# Fitting a nanobody to the helices of YoeB

How does a binder cover greasy side chains without stranding the charges beside them? That is the problem posed by this site on YoeB, a putative mRNA interferase from Fusobacterium. Its helices and nearby loops present aromatic and aliphatic groups, which favor burial, among polar and charged ones, which need water or a suitable partner.

The target sequence is: MKDGILWHPKAWNEYSKWIIDRNIAIAKKIVELTKDISKNGLLTGLGKPERLKHYKKAIYSRRITDEHRLVYDVFDDTVRILSCEGHYKDKNFDEY

The starting nanobody is: EVQLVESGGGLVQAGGSLRLSCVASGIGASIYAMAWYRQPPGNERDWVATIAGGSTNYADSVKGRFTVSRDNAKNTLYLQMNSLEPEDTATYYCWDVLRDIWGQGTLVTVSS

All structures and binding outcomes here are computed, and none is measured. Residues are numbered sequentially along each chain, not by an antibody scheme. Each variant carries replacements in the nanobody and is compared with the running best, initially the starting design.

## 1. Tyr32Ser and Asp100Tyr

What happens to binding if we go with Tyr32Ser and Asp100Tyr? It is predicted to get much weaker. In the starting design, Tyr32 in CDR1 rests against target Val31, and Asp100 in CDR3 against target Ile24. The variant has no reliable pose, so its contacts are unknown. Losing an aromatic ring or adding one could each spoil the fit.

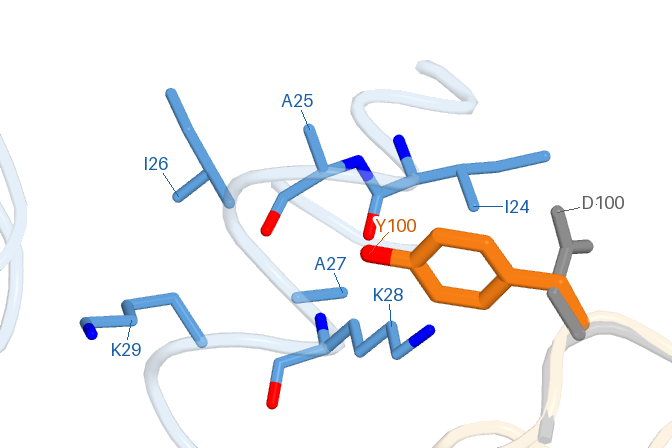
Asp100Tyr is laid onto the earlier pose near target Ile24, Ala27 and Lys28, with the old side chain gray, the new one orange and target residues blue. Only one of the repeated predictions is pictured each time, with dashes for its possible hydrogen bonds; the text counts only contacts that most of the models share.

## 2. Tyr32Arg and Asn57Asp

Is the variant with Tyr32Arg and Asn57Asp predicted to bind less well than the running best? Yes, far weaker binding is predicted, and no dependable pose emerges. Tyr32 again gives up its ring beside target Val31. Asn57 in CDR2, which touches target Trp12 and hydrogen-bonds to target Ser16, loses its donor group. Either new charge might be poorly accommodated. The starting design stays.

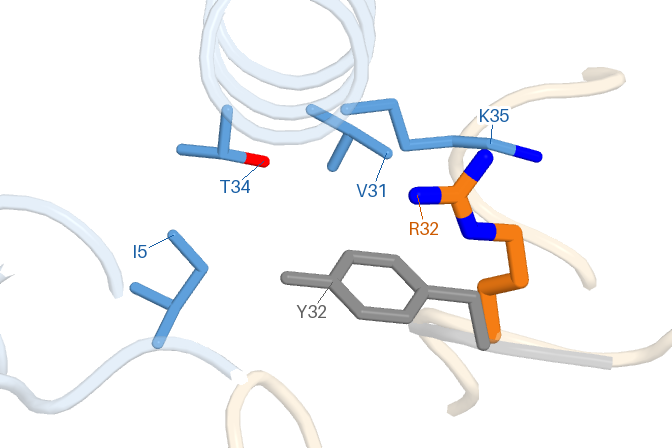
Tyr32Arg is overlaid on the earlier pose beside target Val31, Thr34 and Lys35.

## 3. Ile51Phe and Leu98Pro

Is the variant with Ile51Phe and Leu98Pro predicted to enhance affinity, reduce it or leave it alone? It is predicted to enhance it, and becomes the running best. Position 51 in CDR2 only grazes target Trp12, before and after. In CDR3, Leu98 lies against target Val31, Glu32 and Lys35, whereas proline keeps just Val31. The contacts do not explain the gain. Proline may steady the loop, but the credit belongs to the pair.

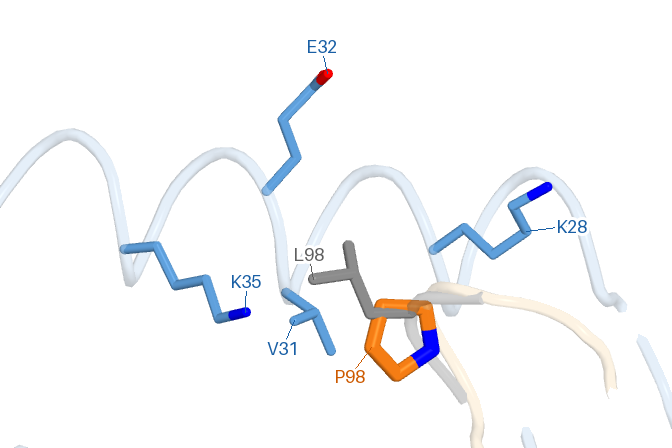
Leu98Pro is shown with target Lys28, Val31, Glu32 and Lys35.

## 4. Ala33Pro

Does the Ala33Pro variant still hold onto the target as well as before? No, its predicted hold is far weaker, and it cannot be placed with confidence. Ala33 in CDR1 sits against target Val31. Proline restricts the backbone and removes its amide hydrogen, which this position may not tolerate.

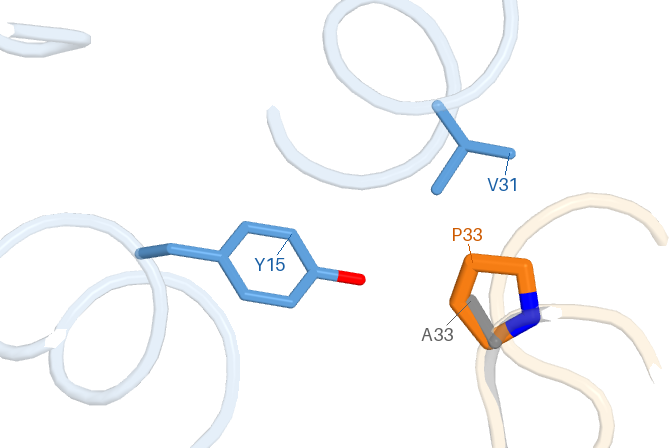
Ala33Pro is set on the earlier pose next to target Tyr15 and Val31.

## 5. Gly53Ser and Asp100Asn

What do Gly53Ser and Asp100Asn do to binding? The prediction is a steep drop, without a trustworthy pose. In the running best, Gly53 in CDR2 just brushes target Ile5, and Asp100 touches target Ile24 and Lys28. Serine may hinder a turn that needs glycine's flexibility, or asparagine may forfeit an attraction to the lysine. The two effects cannot be separated.

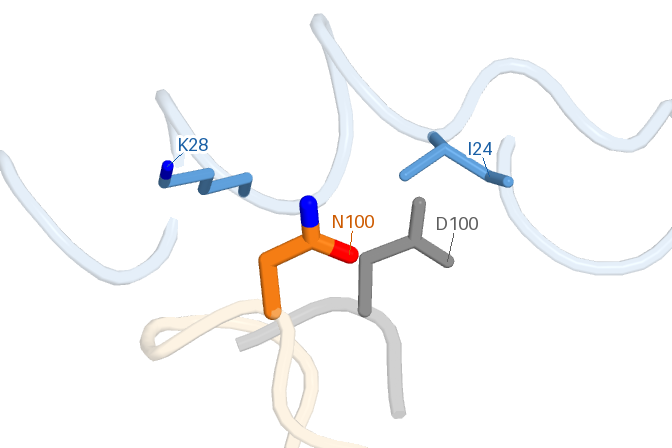
Asp100Asn appears alongside target Ile24 and Lys28.

## 6. Ala52Met and Ser55Trp

Is the variant with Ala52Met and Ser55Trp expected to bind less well than the running best? No, much better binding is expected, and both replacements are carried forward.

Both sit in CDR2. Ala52 reaches only target Trp12 and Tyr15, while methionine also extends to target Trp7, Val31 and Thr34. Ser55 touches only target Trp12, while tryptophan adds packing on target Leu6 and Trp7 and a hydrogen bond to the backbone of target Ile5. The nanobody's Thr50 and Asn57 gain packing too, though its Tyr32 loses a hydrogen bond to target Thr34. Together, the larger side chains probably bury hydrophobic surface that the small ones leave exposed.

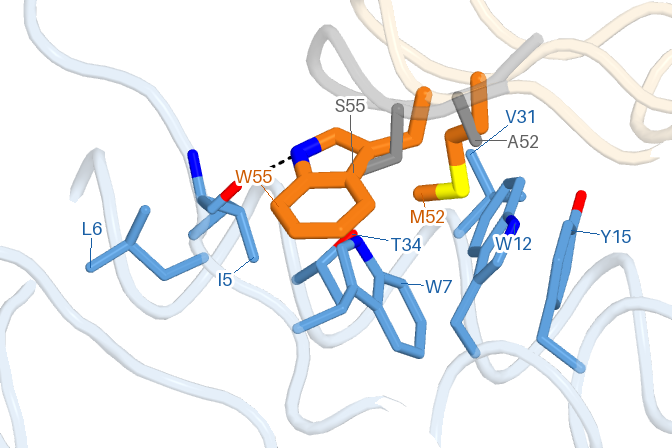
Ala52Met and Ser55Trp are shown among target Ile5, Leu6, Trp7, Trp12, Tyr15, Val31 and Thr34.

## 7. Thr50Ile and Asp100Gln

How would you classify the variant with Thr50Ile and Asp100Gln: affinity-enhancing, affinity-reducing or neutral? It is predicted to be strongly affinity-reducing, and its pose is uncertain. Thr50 in CDR2 nestles against target Trp12, Tyr15 and Ile19 and hydrogen-bonds to target Ser16. Isoleucine has no hydroxyl for that bond, and glutamine removes the charge from Asp100, beside target Ile24. Either could be responsible.

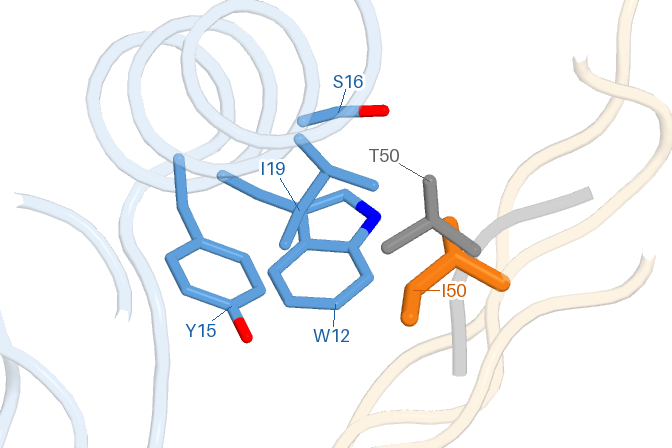
Thr50Ile is superimposed on the earlier pose with target Trp12, Tyr15, Ser16 and Ile19.

## 8. Trp55Arg

Does the Trp55Arg variant keep the grip of the running best? No, it is modelled to hold on less well. Arginine still lies against target Trp7 and Trp12, but loses the packing on target Leu6 and the hydrogen bond to the backbone of target Ile5. A long, charged chain seems an incomplete substitute for the broad indole ring.

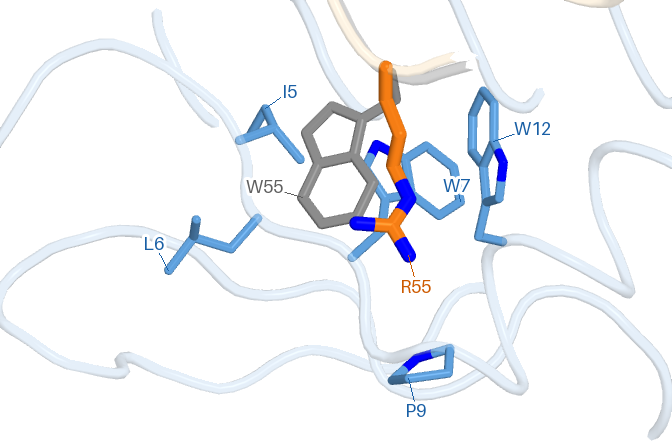
Trp55Arg is shown with target Ile5, Leu6, Trp7, Pro9 and Trp12.

## 9. Asn57Tyr

What happens to binding with Asn57Tyr? Predicted binding falls sharply, and no convincing pose is found. Asn57 fits against target Trp12 and Ser16 and hydrogen-bonds to the serine. Tyrosine is probably too large to reproduce that arrangement. Together with the earlier variant containing aspartate, this suggests a preference for a compact, neutral amide.

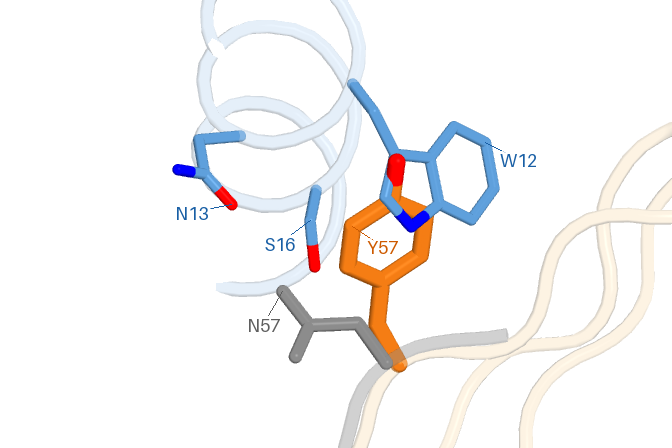
Asn57Tyr is laid onto the earlier pose near target Trp12, Asn13 and Ser16.

## 10. Pro98Glu

Is weaker binding predicted for the Pro98Glu variant than for the running best? No, better binding is predicted, and this variant becomes the running best. Proline touches only target Val31. Glutamate keeps that contact, lies along target Lys35 and forms a salt bridge with it. Its methylene groups can pack while its carboxylate pairs with the lysine, which likely accounts for the gain.

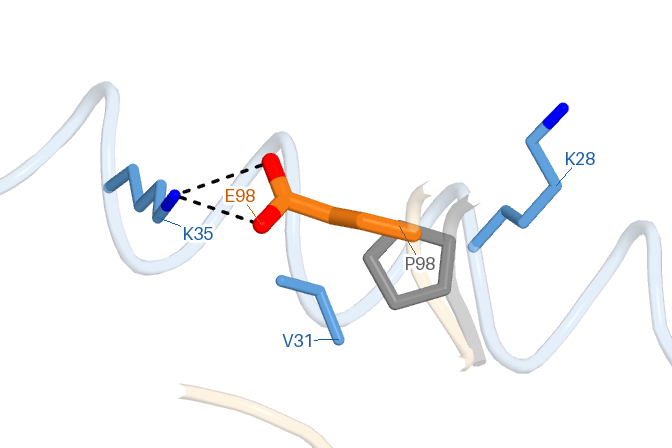
Pro98Glu is drawn with target Lys28, Val31 and Lys35.

## 11. Trp55Gly

Does Trp55Gly count as affinity-enhancing, affinity-reducing or neutral? It is computed to be strongly affinity-reducing. Glycine barely reaches target Trp12 and loses tryptophan's contacts with target Ile5, Leu6 and Trp7. Elsewhere, the nanobody's Thr50 lets go of target Ser16, and its Arg70 loses a salt bridge with target Asp3. Tyr32 regains its hydrogen bond to target Thr34, apparently too little to compensate.

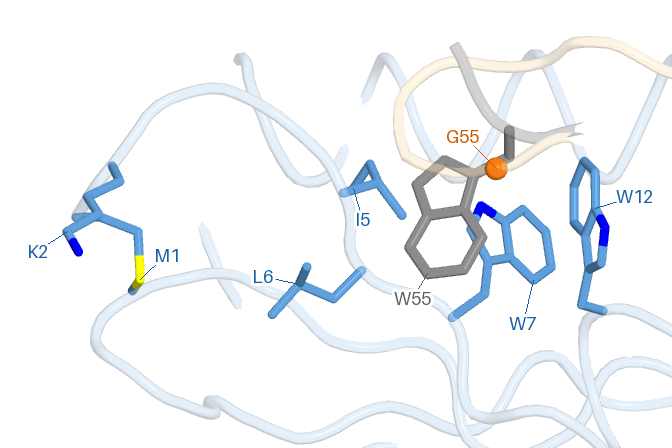
Trp55Gly is shown beside target Ile5, Leu6, Trp7 and Trp12.

## 12. Thr50Phe and Trp95Ile

With Thr50Phe and Trp95Ile, does the nanobody hold on as well as before? No, a weaker hold is predicted. Phenylalanine keeps threonine's packing partners but cannot hydrogen-bond to target Ser16. In CDR3, Trp95 spans target Ile19, Arg22 and Ile24, whereas isoleucine reaches only Ile24. The nanobody's Trp47 picks up target Ile19, while its Met52 and Asn57 lose some packing. Both replacements remove interactions, so both may contribute.

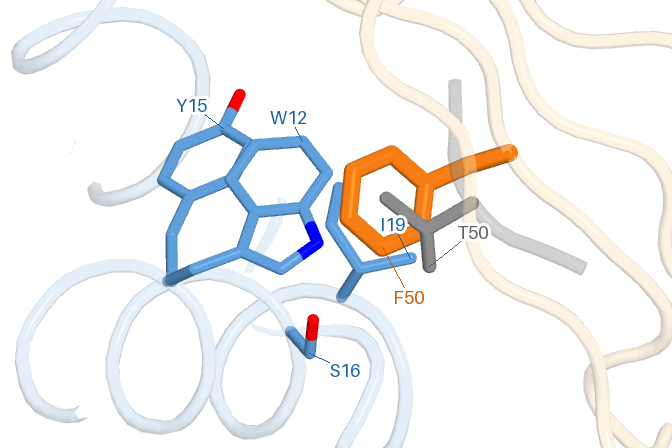
Thr50Phe is shown against target Trp12, Tyr15, Ser16 and Ile19.

## 13. Trp55Met and Trp95Glu

What happens if we go with Trp55Met and Trp95Glu? Very little: predicted binding is roughly unchanged, and the running best stays. Methionine retains target Trp7 and Trp12 but loses target Ile5 and Leu6. Glu95 trades tryptophan's packing for a salt bridge with target Arg22, to which the framework's Tyr37 now also hydrogen-bonds. The nanobody's Asn57 shifts its hydrogen bond from target Ser16 to Asn13, and its Met52 loses target Val31 and Thr34. The new polar contacts may offset the lost packing.

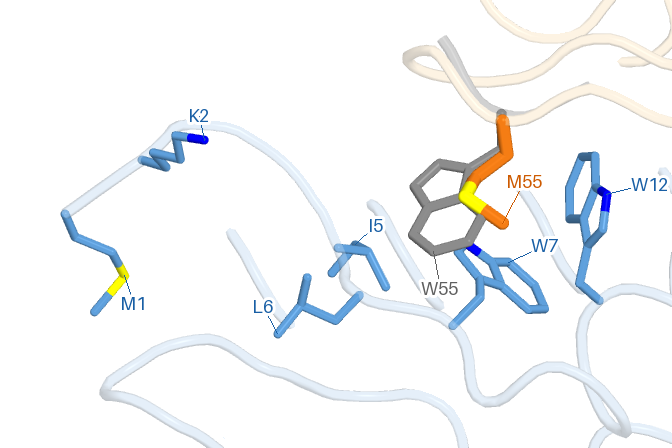
Trp55Met is pictured with target Ile5, Leu6, Trp7 and Trp12.

## 14. Thr56Pro and Val97Pro

Would the variant with Thr56Pro and Val97Pro be expected to bind less well than the running best? Yes, weaker binding is expected. Position 56 in CDR2 keeps its backbone hydrogen bond to target Trp12. In CDR3, Val97 touches target Ile19 and Ala27, but proline keeps only Ile19. The nanobody's Thr50 also loses target Ser16, and its Glu98 no longer packs along target Lys35. One or both prolines may be nudging the loops out of position.

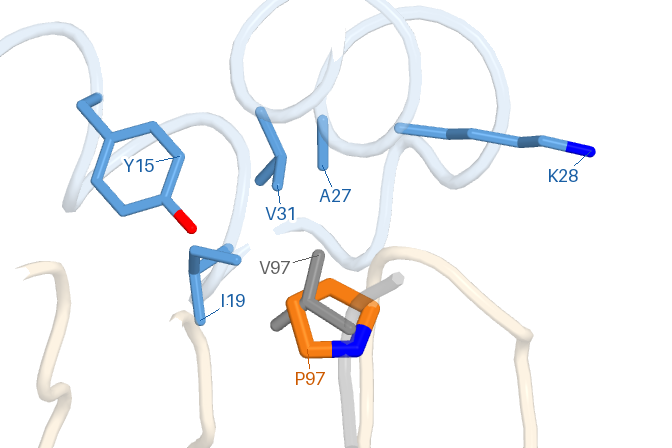
Val97Pro is shown with target Tyr15, Ile19, Ala27, Lys28 and Val31.

## 15. Trp55Gly and Glu98Leu

Where does the variant with Trp55Gly and Glu98Leu fall: affinity-enhancing, affinity-reducing or neutral? It is modelled as affinity-reducing. Glycine again abandons target Ile5, Leu6 and Trp7, and the nanobody's Thr50 loses target Ser16. Leu98 touches target Val31 and Glu32 but gives up the salt bridge with Lys35. Yet the drop is milder than with Trp55Gly alone. New packing of the nanobody's Val97 on target Val31 may help, and glutamate's advantage may depend on its surroundings.

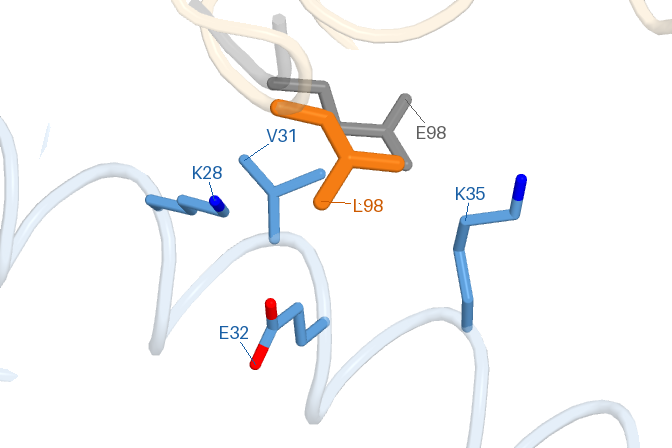
Glu98Leu appears with target Lys28, Val31, Glu32 and Lys35.

## 16. Ala33Tyr and Trp55Met

Does the variant with Ala33Tyr and Trp55Met hold the target as firmly as before? No, it is predicted to hold far less well. Tyr33 touches target Val31 as alanine does, but its neighbor Tyr32 loses target Val31 and Lys35. Met55 again lacks tryptophan's contacts with target Ile5 and Leu6, and Thr50 loses packing on target Ser16. Since methionine is tolerated alongside Glu95, crowding at position 33 is a plausible cause, though this variant does not isolate it.

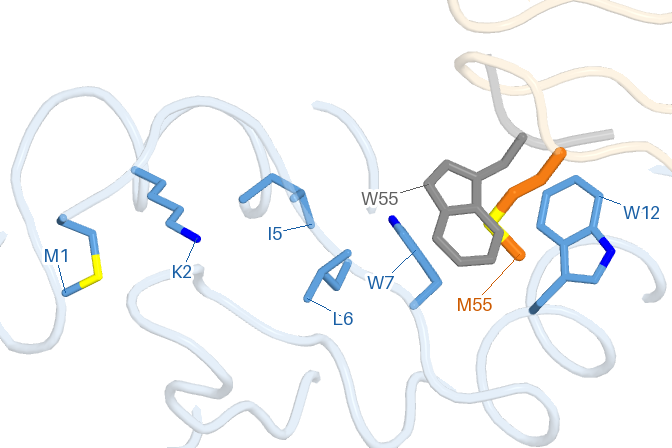
Trp55Met is drawn near target Ile5, Leu6, Trp7 and Trp12.

## 17. Trp55Ala

What does Trp55Ala do to binding? It is predicted to get weaker. Alanine touches target Trp12 but cannot reach target Ile5, Leu6 or Trp7. As with glycine, the nanobody's Thr50 loses target Ser16 while its Tyr32 gains a hydrogen bond to target Thr34. The penalty is smaller than for glycine alone, perhaps because the methyl group preserves some packing.

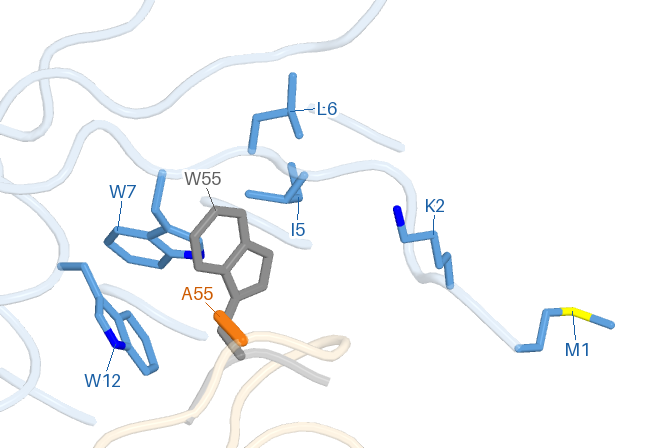
Trp55Ala is shown with target Ile5, Leu6, Trp7 and Trp12.

## The resulting design

The best design overall is variant 10, which differs from the start by Ile51Phe, Ala52Met, Ser55Trp and Leu98Glu. It is predicted to bind far better than the starting nanobody, and its interface is modelled with confidence.

Its sequence is: EVQLVESGGGLVQAGGSLRLSCVASGIGASIYAMAWYRQPPGNERDWVATFMGGWTNYADSVKGRFTVSRDNAKNTLYLQMNSLEPEDTATYYCWDVERDIWGQGTLVTVSS

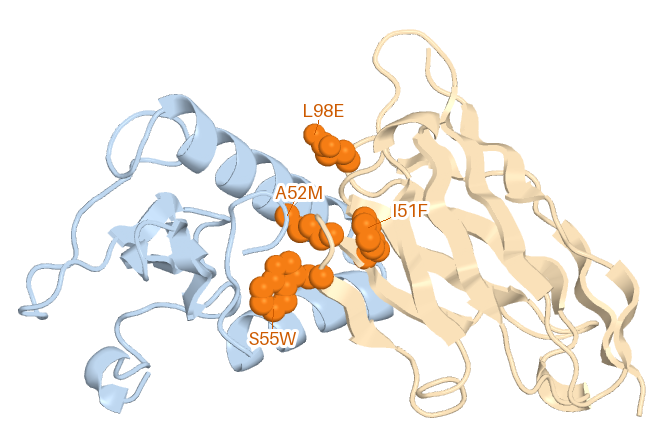
The whole final complex has the target in pale blue, the binder in pale orange and the side chains that differ from the start as orange spheres.

## What this target wants from a binder

The predictions favor large hydrophobic side chains over the target's Trp7 and Trp12. The binder's flexible Met52 stretches from there to target Val31, while its Trp55 combines broad packing with a hydrogen bond to the backbone of target Ile5. Every lone replacement of that tryptophan lowers predicted binding.

Near target Ser16, the predictions favor compact polar residues, the binder's Thr50 and Asn57. Along CDR3, they favor Trp95 and Val97 over target Ile19, and glutamate rather than proline at position 98, opposite target Lys35. Glutamate at 95, facing target Arg22, is a possible alternative, seen only alongside Met55.

The clearest things to avoid are proline at binder position 33, a very small or positively charged side chain at 55, and tyrosine at 57. Keeping the binder's Tyr32, Gly53 and Asp100, and avoiding bulk at 33 or prolines at 56 and 97, also looks prudent, though that evidence comes only from paired replacements.